Student: The target is the UPF0033 domain-containing protein from Catenovulum: MEIDQFIDAVGLACPMPILKFKQNTKTLATGSIVKVTTSDPDSVNDFNAYSKHKGYRIIDRSVGSNLFEFIIQI

The starting nanobody, numbered sequentially like the target, is: QVQLVESGGGLAQAGGSLRLSCAASGRGFREYLFAWFRQPPGKEREFVAAGTTSIFPAYYADSVKGRFTISRDNAKNTVYLQMNSLKPEDTAVYYCAADNLDSNDPSEPDLYWGQGTQVTVSS

In silico complex, binder last:
Amino acid sequence: MEIDQFIDAVGLACPMPILKFKQNTKTLATGSIVKVTTSDPDSVNDFNAYSKHKGYRIIDRSVGSNLFEFIIQI
Amino acid sequence: QVQLVESGGGLAQAGGSLRLSCAASGRGFREYLFAWFRQPPGKEREFVAAGTTSIFPAYYADSVKGRFTISRDNAKNTVYLQMNSLKPEDTAVYYCAADNLDSNDPSEPDLYWGQGTQVTVSS
Repeated sequence: MEIDQFIDAVGLACPMPILKFKQNTKTLATGSIVKVTTSDPDSVNDFNAYSKHKGYRIIDRSVGSNLFEFIIQI
Repeated sequence: QVQLVESGGGLAQAGGSLRLSCAASGRGFREYLFAWFRQPPGKEREFVAAGTTSIFPAYYADSVKGRFTISRDNAKNTVYLQMNSLKPEDTAVYYCAADNLDSNDPSEPDLYWGQGTQVTVSS
């Protein structure tokens, strides 16, 4: 899996991971693959809802103890 | 582009209430996520609340949960922060902030910011 961008949002309370994701992906081409790491469990619902709203595809999701990872194609 | 102007700050007693307003001008008010931040004296700006959208629920910092309520009036293009049970540690400059969730324009700032309104809570 080629990751075009890694975004570290660990330690950020929702909705800040979404804002950081948006800021860091503004210049990426459509179809780019982005890996996001978060620590707030509310981020799971936020990324699901935001991705649906924007038409992005969540390729993979990993749920650990206070560590959440998303691979998203924009 | 959006411009944000806060109002409603001032002096309050501990246990009192204030309501801050953030008047938004510009296009697309309904498309924006609104948030309140505050900067206590000598400290870094910290998150307080983010407003309800069709996408996200309202979020609050732990220090204000149950005491502060964010709301919006789309007809008036205004966002509110109702602050109840005020404490001296709520003393800060309060800033309204906004992001257009539908825009990916790299020329836009990460957040649009207001100029701030001072809230002072005495014991």

Tutor: All structures and outcomes here are model predictions, untested by experiment.

Student: Round 1 is Y59M. The binder's Y59, in CDR2, rests against the target's C14, P15, D42 and D46 and hydrogen-bonds to D46. Would methionine leave binding unaffected?

Tutor: No, predicted binding drops. M59 keeps C14 and P15 but reaches neither aspartate, and the binder's L33 loses the target's P15. Tyrosine probably suits this spot by offering a ring to the nonpolar residues and a hydroxyl to D46. The starting design remains our reference, the best so far.

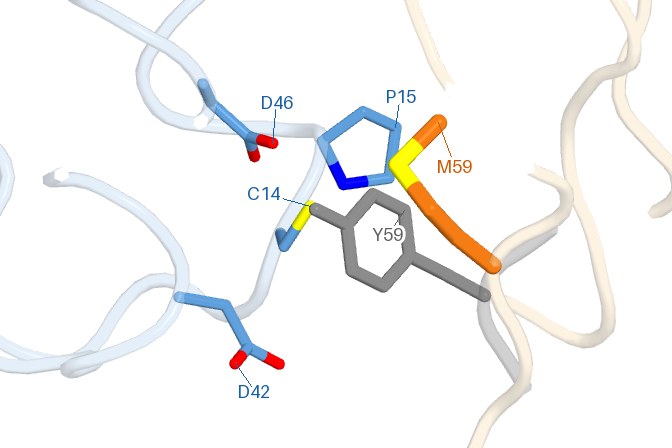
Y59M near target C14, P15, D42 and D46, with the old side chain gray, the new one orange and target residues blue. Only one of the repeated predictions is pictured each time, with dashes for its possible hydrogen bonds; some don't hold up in repeat predictions, and the text doesn't count them.

Student: Round 2 is S107G, at a CDR3 serine with no steady target contact. Is that bad news for binding?

Tutor: The prediction is neutral. Glycine makes no steady contact either, so this side chain seems to matter little. The reference keeps serine.

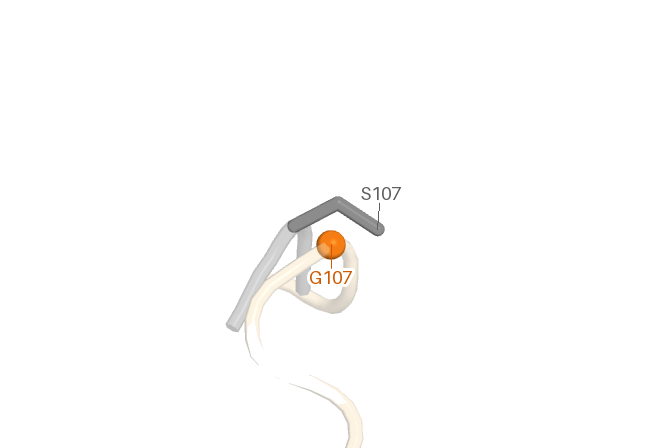
S107G, with no target residue close enough to show.

Student: Round 3 is A50Y. The CDR2 alanine lies against the target's P15. How would you characterise the outcome?

Tutor: Predicted binding is impaired, so alanine stays. The tyrosine reaches target P15 and L19, but the binder's L33 loses both, and its S103 loses a backbone hydrogen bond to target K22. The ring probably crowds out its neighbours.

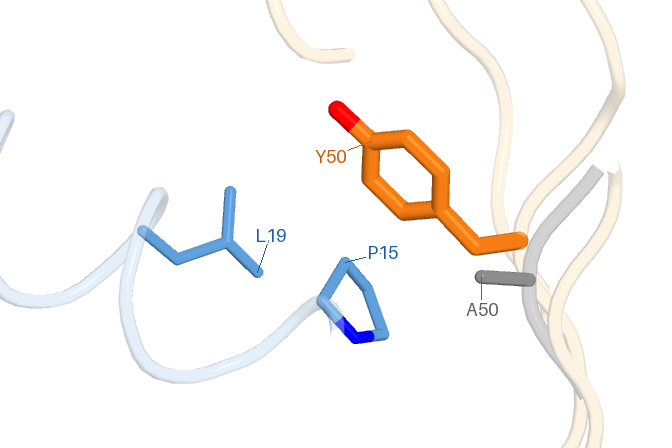
A50Y near target P15 and L19.

Student: Round 4 is L101A, in CDR3. The leucine's backbone hydrogen-bonds to the target's K54. Is it true that binding would be unaffected?

Tutor: No, it is predicted to fall sharply. Alanine loses that bond and only grazes target K22, Y50 and K54. Although the bond comes from the backbone, leucine's bulk may hold the loop in position to make it. We keep leucine.

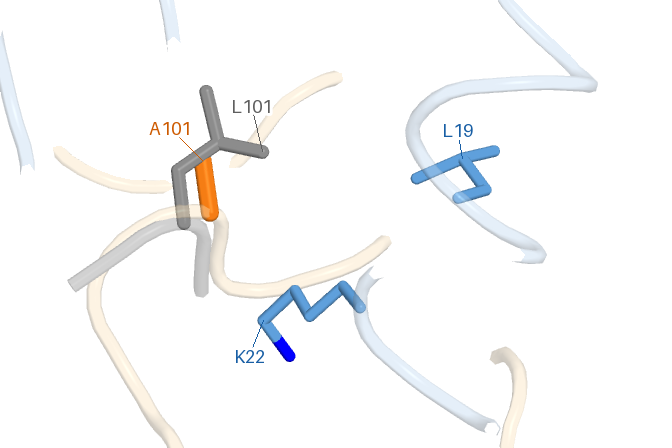
L101A near target L19 and K22.

Student: Round 5 is D110Y. This CDR3 aspartate touches and hydrogen-bonds to the target's Q23. Frankly, does binding suffer?

Tutor: No, modelled binding is about the same. Tyrosine gives up the hydrogen bond but lies against target L19 and Q23, perhaps an even exchange. The reference retains aspartate.

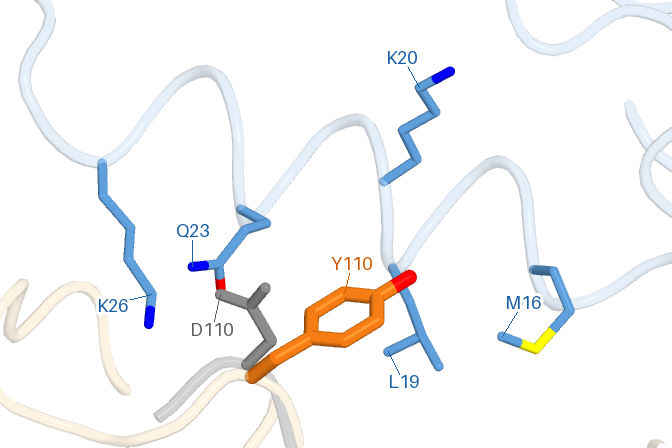
D110Y near target M16, L19, K20, Q23 and K26.

Student: Round 6 is Y59I, returning to the tyrosine that spans target C14, P15, D42 and D46. What is the outcome?

Tutor: Predicted binding is severely impaired, and the binder has no reliable placement from which to read contacts. Like methionine, isoleucine lacks the ring and hydroxyl, and its short, branched shape may fit even less well. Tyrosine stays.

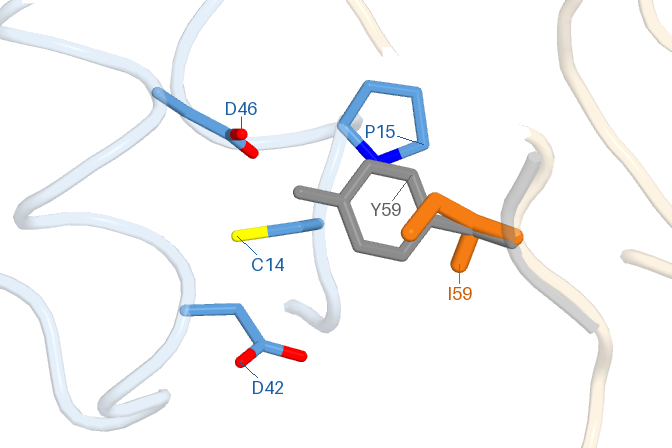
Y59I with target C14, P15, D42 and D46.

Student: Round 7 is L111I. This CDR3 leucine only brushes the target's L19. Would its isomer leave binding as it is?

Tutor: No, binding is expected to drop, so leucine stays. Isoleucine has no steady target contact. So faint a lost contact hardly explains the result; branching nearer the backbone may disturb the loop.

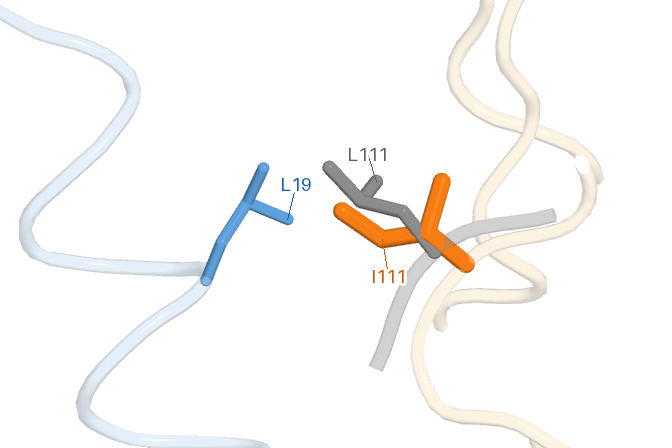
L111I near target L19.

Student: Round 8 is L111A, at that same leucine skimming target L19. Is it bad news?

Tutor: Yes, predicted binding suffers, and the reference stands. Alanine makes no steady contact, while binder Y59 loses target D42 and binder S103 loses its bond to target K22. Both replacements suggest that leucine's particular shape supports the binding surface.

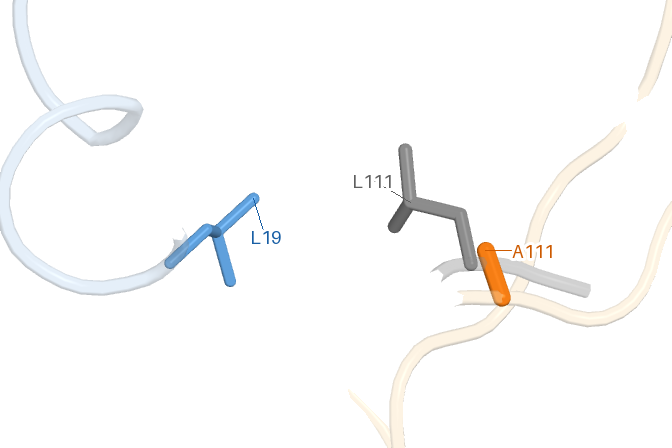
L111A near target L19.

Student: Round 9 is N100G, in CDR3, where the asparagine's backbone hydrogen-bonds to the target's K22. Characterise the result.

Tutor: Weaker predicted binding, so asparagine stays. Glycine keeps the same bond, which leaves the loss unexplained by contacts. Its flexibility might make the loop costlier to order.

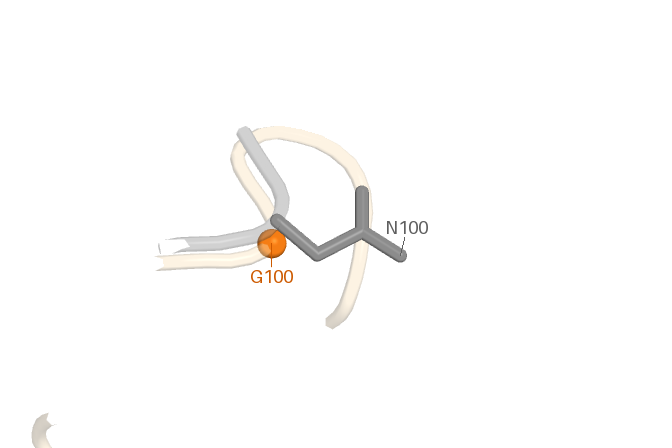
N100G, with no target residue near enough to be drawn.

Student: Round 10 is I55T. The CDR2 isoleucine sits against the target's A49 and H53. Is binding indifferent to the change?

Tutor: No, computed binding drops. Threonine keeps A49 but loses H53. Being smaller and more polar, it probably covers this helix face less well. We keep isoleucine.

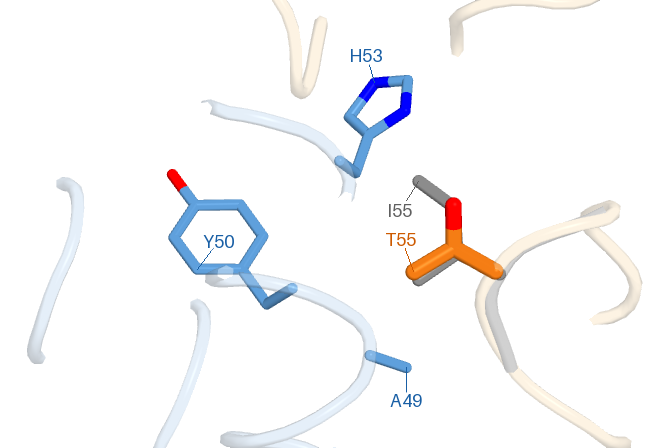
I55T near target A49, Y50 and H53.

Student: Round 11 is S103P. This CDR3 serine bonds through its backbone to the target's K22. Is proline bad for binding?

Tutor: Yes, in the model it is, so serine stays. Proline has no steady contact, and its neighbours rearrange. Binder L101 and D102 lose their backbone bonds to target K54; L101 bonds to target Y50 instead, while D102 gains packing on H53 and a salt bridge to K54. Binder Y59 also loses target D42. Proline's constrained backbone probably reshapes the loop at a cost the new contacts cannot repay.

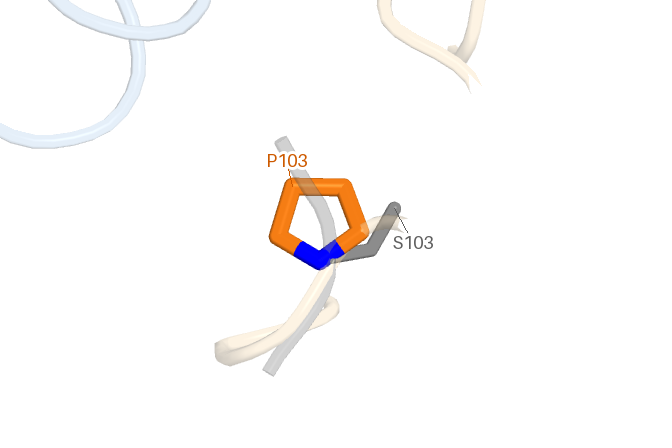
S103P, with no target residue within drawing range.

Student: Round 12 is D105Q, at a CDR3 aspartate that just grazes the target's K26. How does it fare?

Tutor: Predicted binding improves, and D105Q enters the reference. Glutamine also only grazes K26, but the neighbouring N104 now nestles against target K22 and hydrogen-bonds to its backbone and to T25. Binder L33 loses target L19, and binder L101 its bond to K54. The benefit looks indirect, perhaps from the loop settling differently.

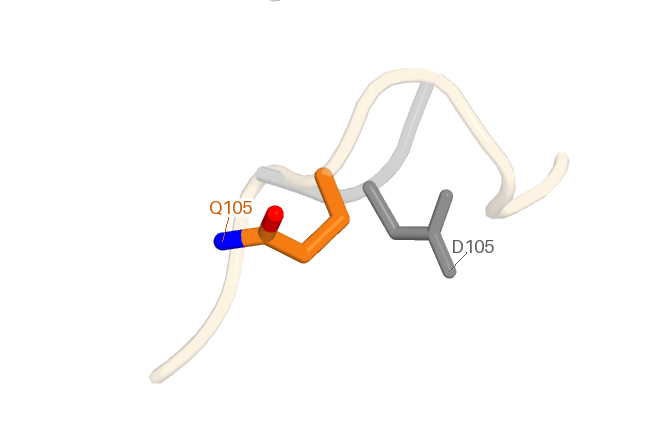
D105Q, with no target residue close enough to appear.

Student: Round 13 is D99T. This CDR3 aspartate contacts the target's L19 and K22, forming a salt bridge with the lysine. Would binding be unaffected?

Tutor: No, it is predicted to rise, and the reference now carries D105Q+D99T. Threonine keeps both contacts and hydrogen-bonds to K22. Binder L101 gains packing on target Y50 and a backbone bond to H53, and binder N104 gains a bond to K22. Meanwhile, binder L33, I55 and Y59 lose target P15, A49 and D42, respectively. A neutral hydroxyl may satisfy the lysine while sitting more comfortably beside nonpolar L19.

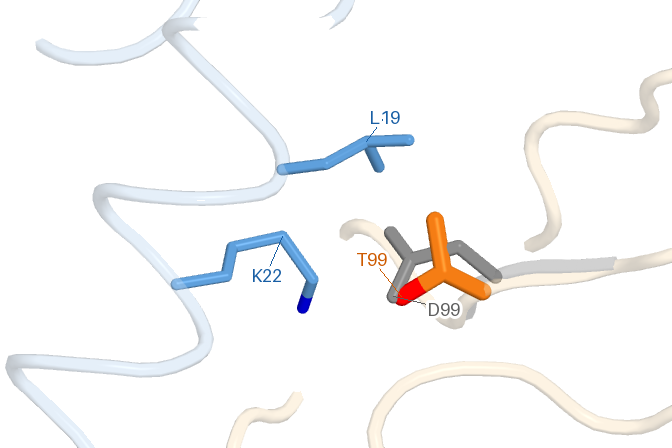
D99T near target L19 and K22.

Student: Round 14 is N104D. The CDR3 asparagine now touches target K22 and K26 and hydrogen-bonds to T25 and to K22, including its backbone. Is aspartate bad news?

Tutor: Yes, modelled binding suffers, so asparagine stays. Aspartate forms salt bridges with target K22 and K54 in place of the old contacts. Binder I55 regains target A49, and L101 returns to K54, leaving Y50 and H53; binder T99 loses L19. Asparagine's amide can donate a hydrogen bond to a backbone carbonyl, which aspartate cannot, and that probably outweighs charge pairing.

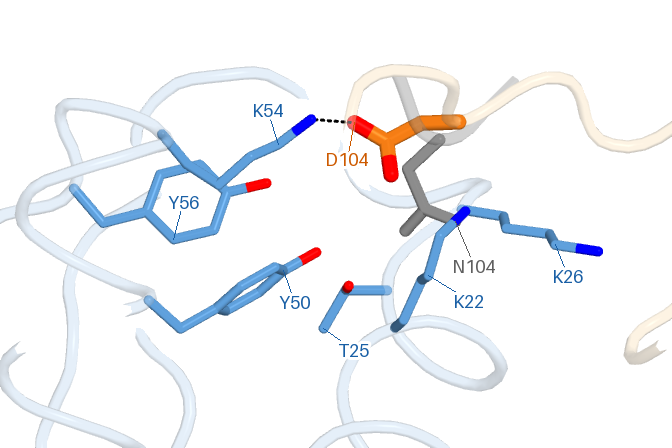
N104D near target K22, T25, K26, Y50, K54 and Y56.

Student: Round 15 is L101F. The leucine now lies against target Y50, with its backbone bonded to H53. How would you describe the effect?

Tutor: Impaired binding is predicted, and leucine stays. Phenylalanine touches H53 but loses Y50 and the bond. The binder's framework F47 also loses target M16, and T99 stops packing against K22. With alanine also unfavourable, this position seems to need a medium-sized aliphatic side chain.

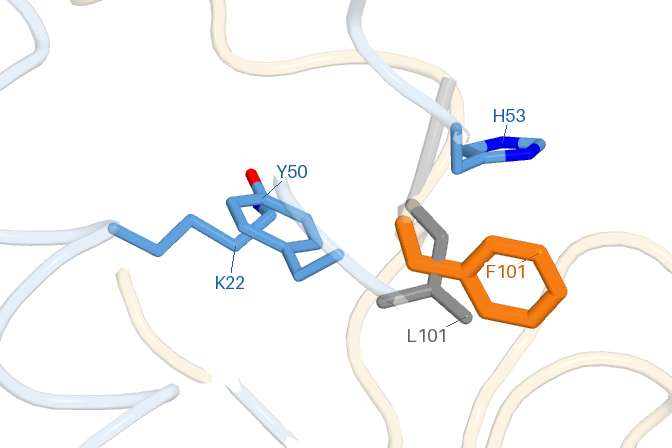
L101F near target K22, Y50 and H53.

Student: Round 16 is T99V. The threonine contacts target L19 and K22 and hydrogen-bonds to the lysine. Is it true that valine would make no difference?

Tutor: No, predicted binding drops. Valine keeps the packing but cannot make that bond. Binder L33, I55 and Y59 recover the contacts lost in round 13, but L101 leaves target Y50 and H53, and binder P109 loses a backbone bond to target K26. Since the shapes are so similar, the hydroxyl probably matters. Threonine stays.

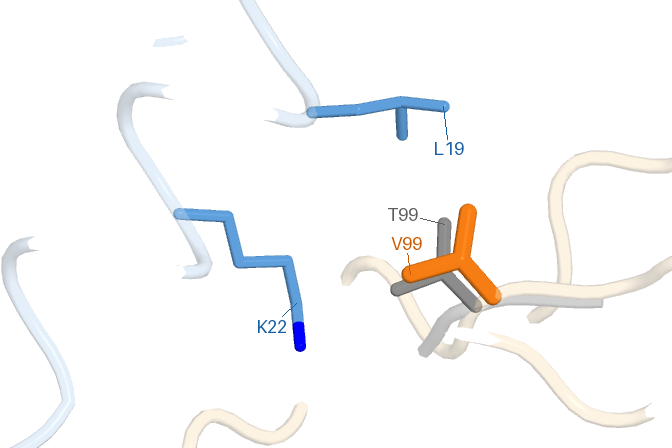
T99V near target L19 and K22.

Student: Round 17 is A50E, again at the alanine against target P15. Does this hurt binding?

Tutor: Yes, the predicted loss is large, and we keep alanine. Glutamate still touches P15, but binder T99 loses target L19 and binder L101 loses target Y50. This space probably has little room, as tyrosine suggested, and burying a charge beside proline would add a further cost.

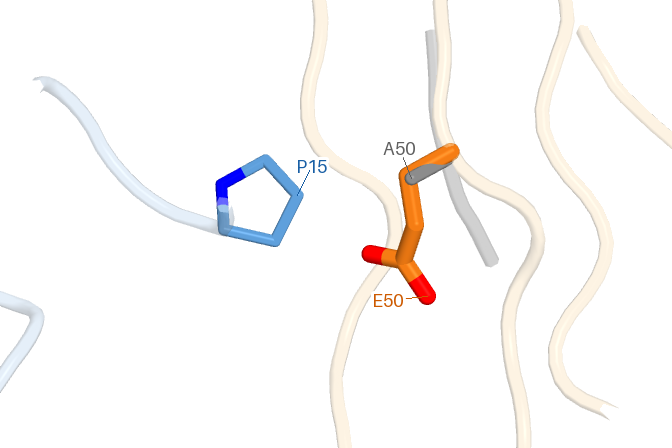
A50E near target P15.

Student: Round 18 is D110I. The aspartate touches and hydrogen-bonds to target Q23, and now also forms a salt bridge with K26. Characterise the outcome.

Tutor: Predicted binding is essentially unchanged, so the reference keeps aspartate. Isoleucine trades the polar bonds for packing against target L19, K22 and Q23. Binder L33, I55 and Y59 regain target P15, A49 and D42, while P109 loses its bond to K26. As with tyrosine, nonpolar contact appears to compensate.

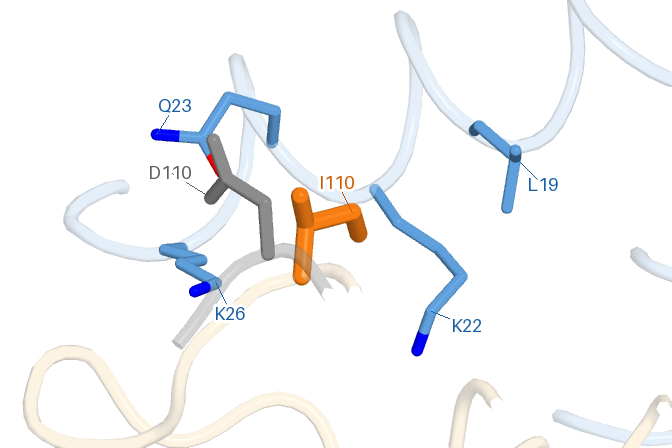
D110I near target L19, K22, Q23 and K26.

Student: Round 19 is T52Q, at a CDR2 threonine with no steady target contact. Would binding be left as it is?

Tutor: No, it is predicted to rise, and T52Q joins the reference. Glutamine has no steady contact either. Binder Y59 regains target D42, while binder L101 loses target Y50. These shifts do not clearly explain the gain, though glutamine may adjust how CDR2 sits.

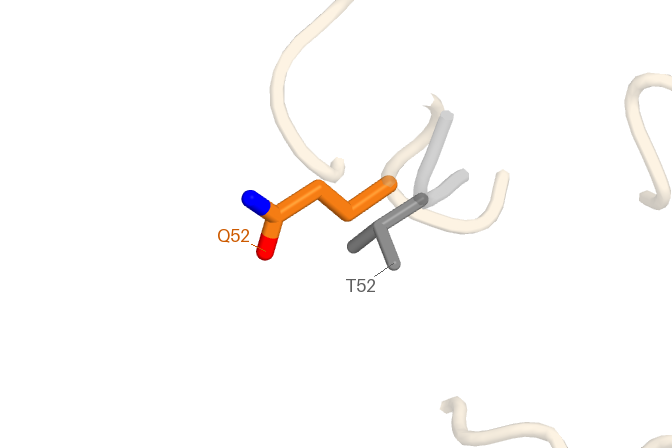
T52Q, with no target residue near enough to show.

Student: Which design is best overall?

Tutor: T52Q+D99T+D105Q, which has a confidently modelled interface and is predicted to bind far better than the start. Its sequence is: QVQLVESGGGLAQAGGSLRLSCAASGRGFREYLFAWFRQPPGKEREFVAAGQTSIFPAYYADSVKGRFTISRDNAKNTVYLQMNSLKPEDTAVYYCAATNLDSNQPSEPDLYWGQGTQVTVSS

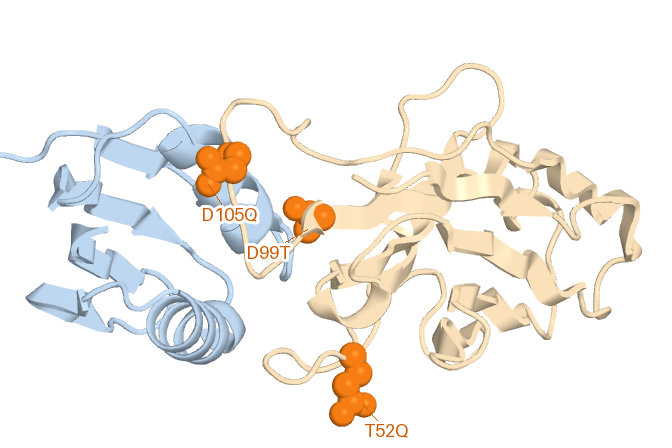
The whole final complex, with the target pale blue, the binder pale orange and side chains differing from the start as orange spheres.

Student: What does this target want from a binder?

Tutor: The predictions favour nonpolar and aromatic cover over one part of the site. Binder F37 meets target M16, F47 and a small A50 meet P15, and F56 lies against I18, D46 and Y50, though the phenylalanines were never varied. Position 59 prefers tyrosine, reaching from target P15 to D46, and position 55 prefers isoleucine to threonine beside target H53.

Around the target's K22, T25 and K26, the predictions favour hydrogen bonds from a well-shaped CDR3: a hydroxyl at binder 99, an amide at 104, and backbone bonds from N100 and S103. Leucines at 101 and 111 and glutamines at 52 and 105 are preferred too, probably for how they position the loops. Position 110 accepts aspartate, tyrosine or isoleucine, and 107 tolerates glycine.

They disfavour bulk or charge at binder 50, aliphatic replacements at 59, glycine at 100 and proline at 103. And avoid choosing acids just because the target offers lysines: at 99, 104 and 105, a neutral polar residue gives better predicted binding than aspartate.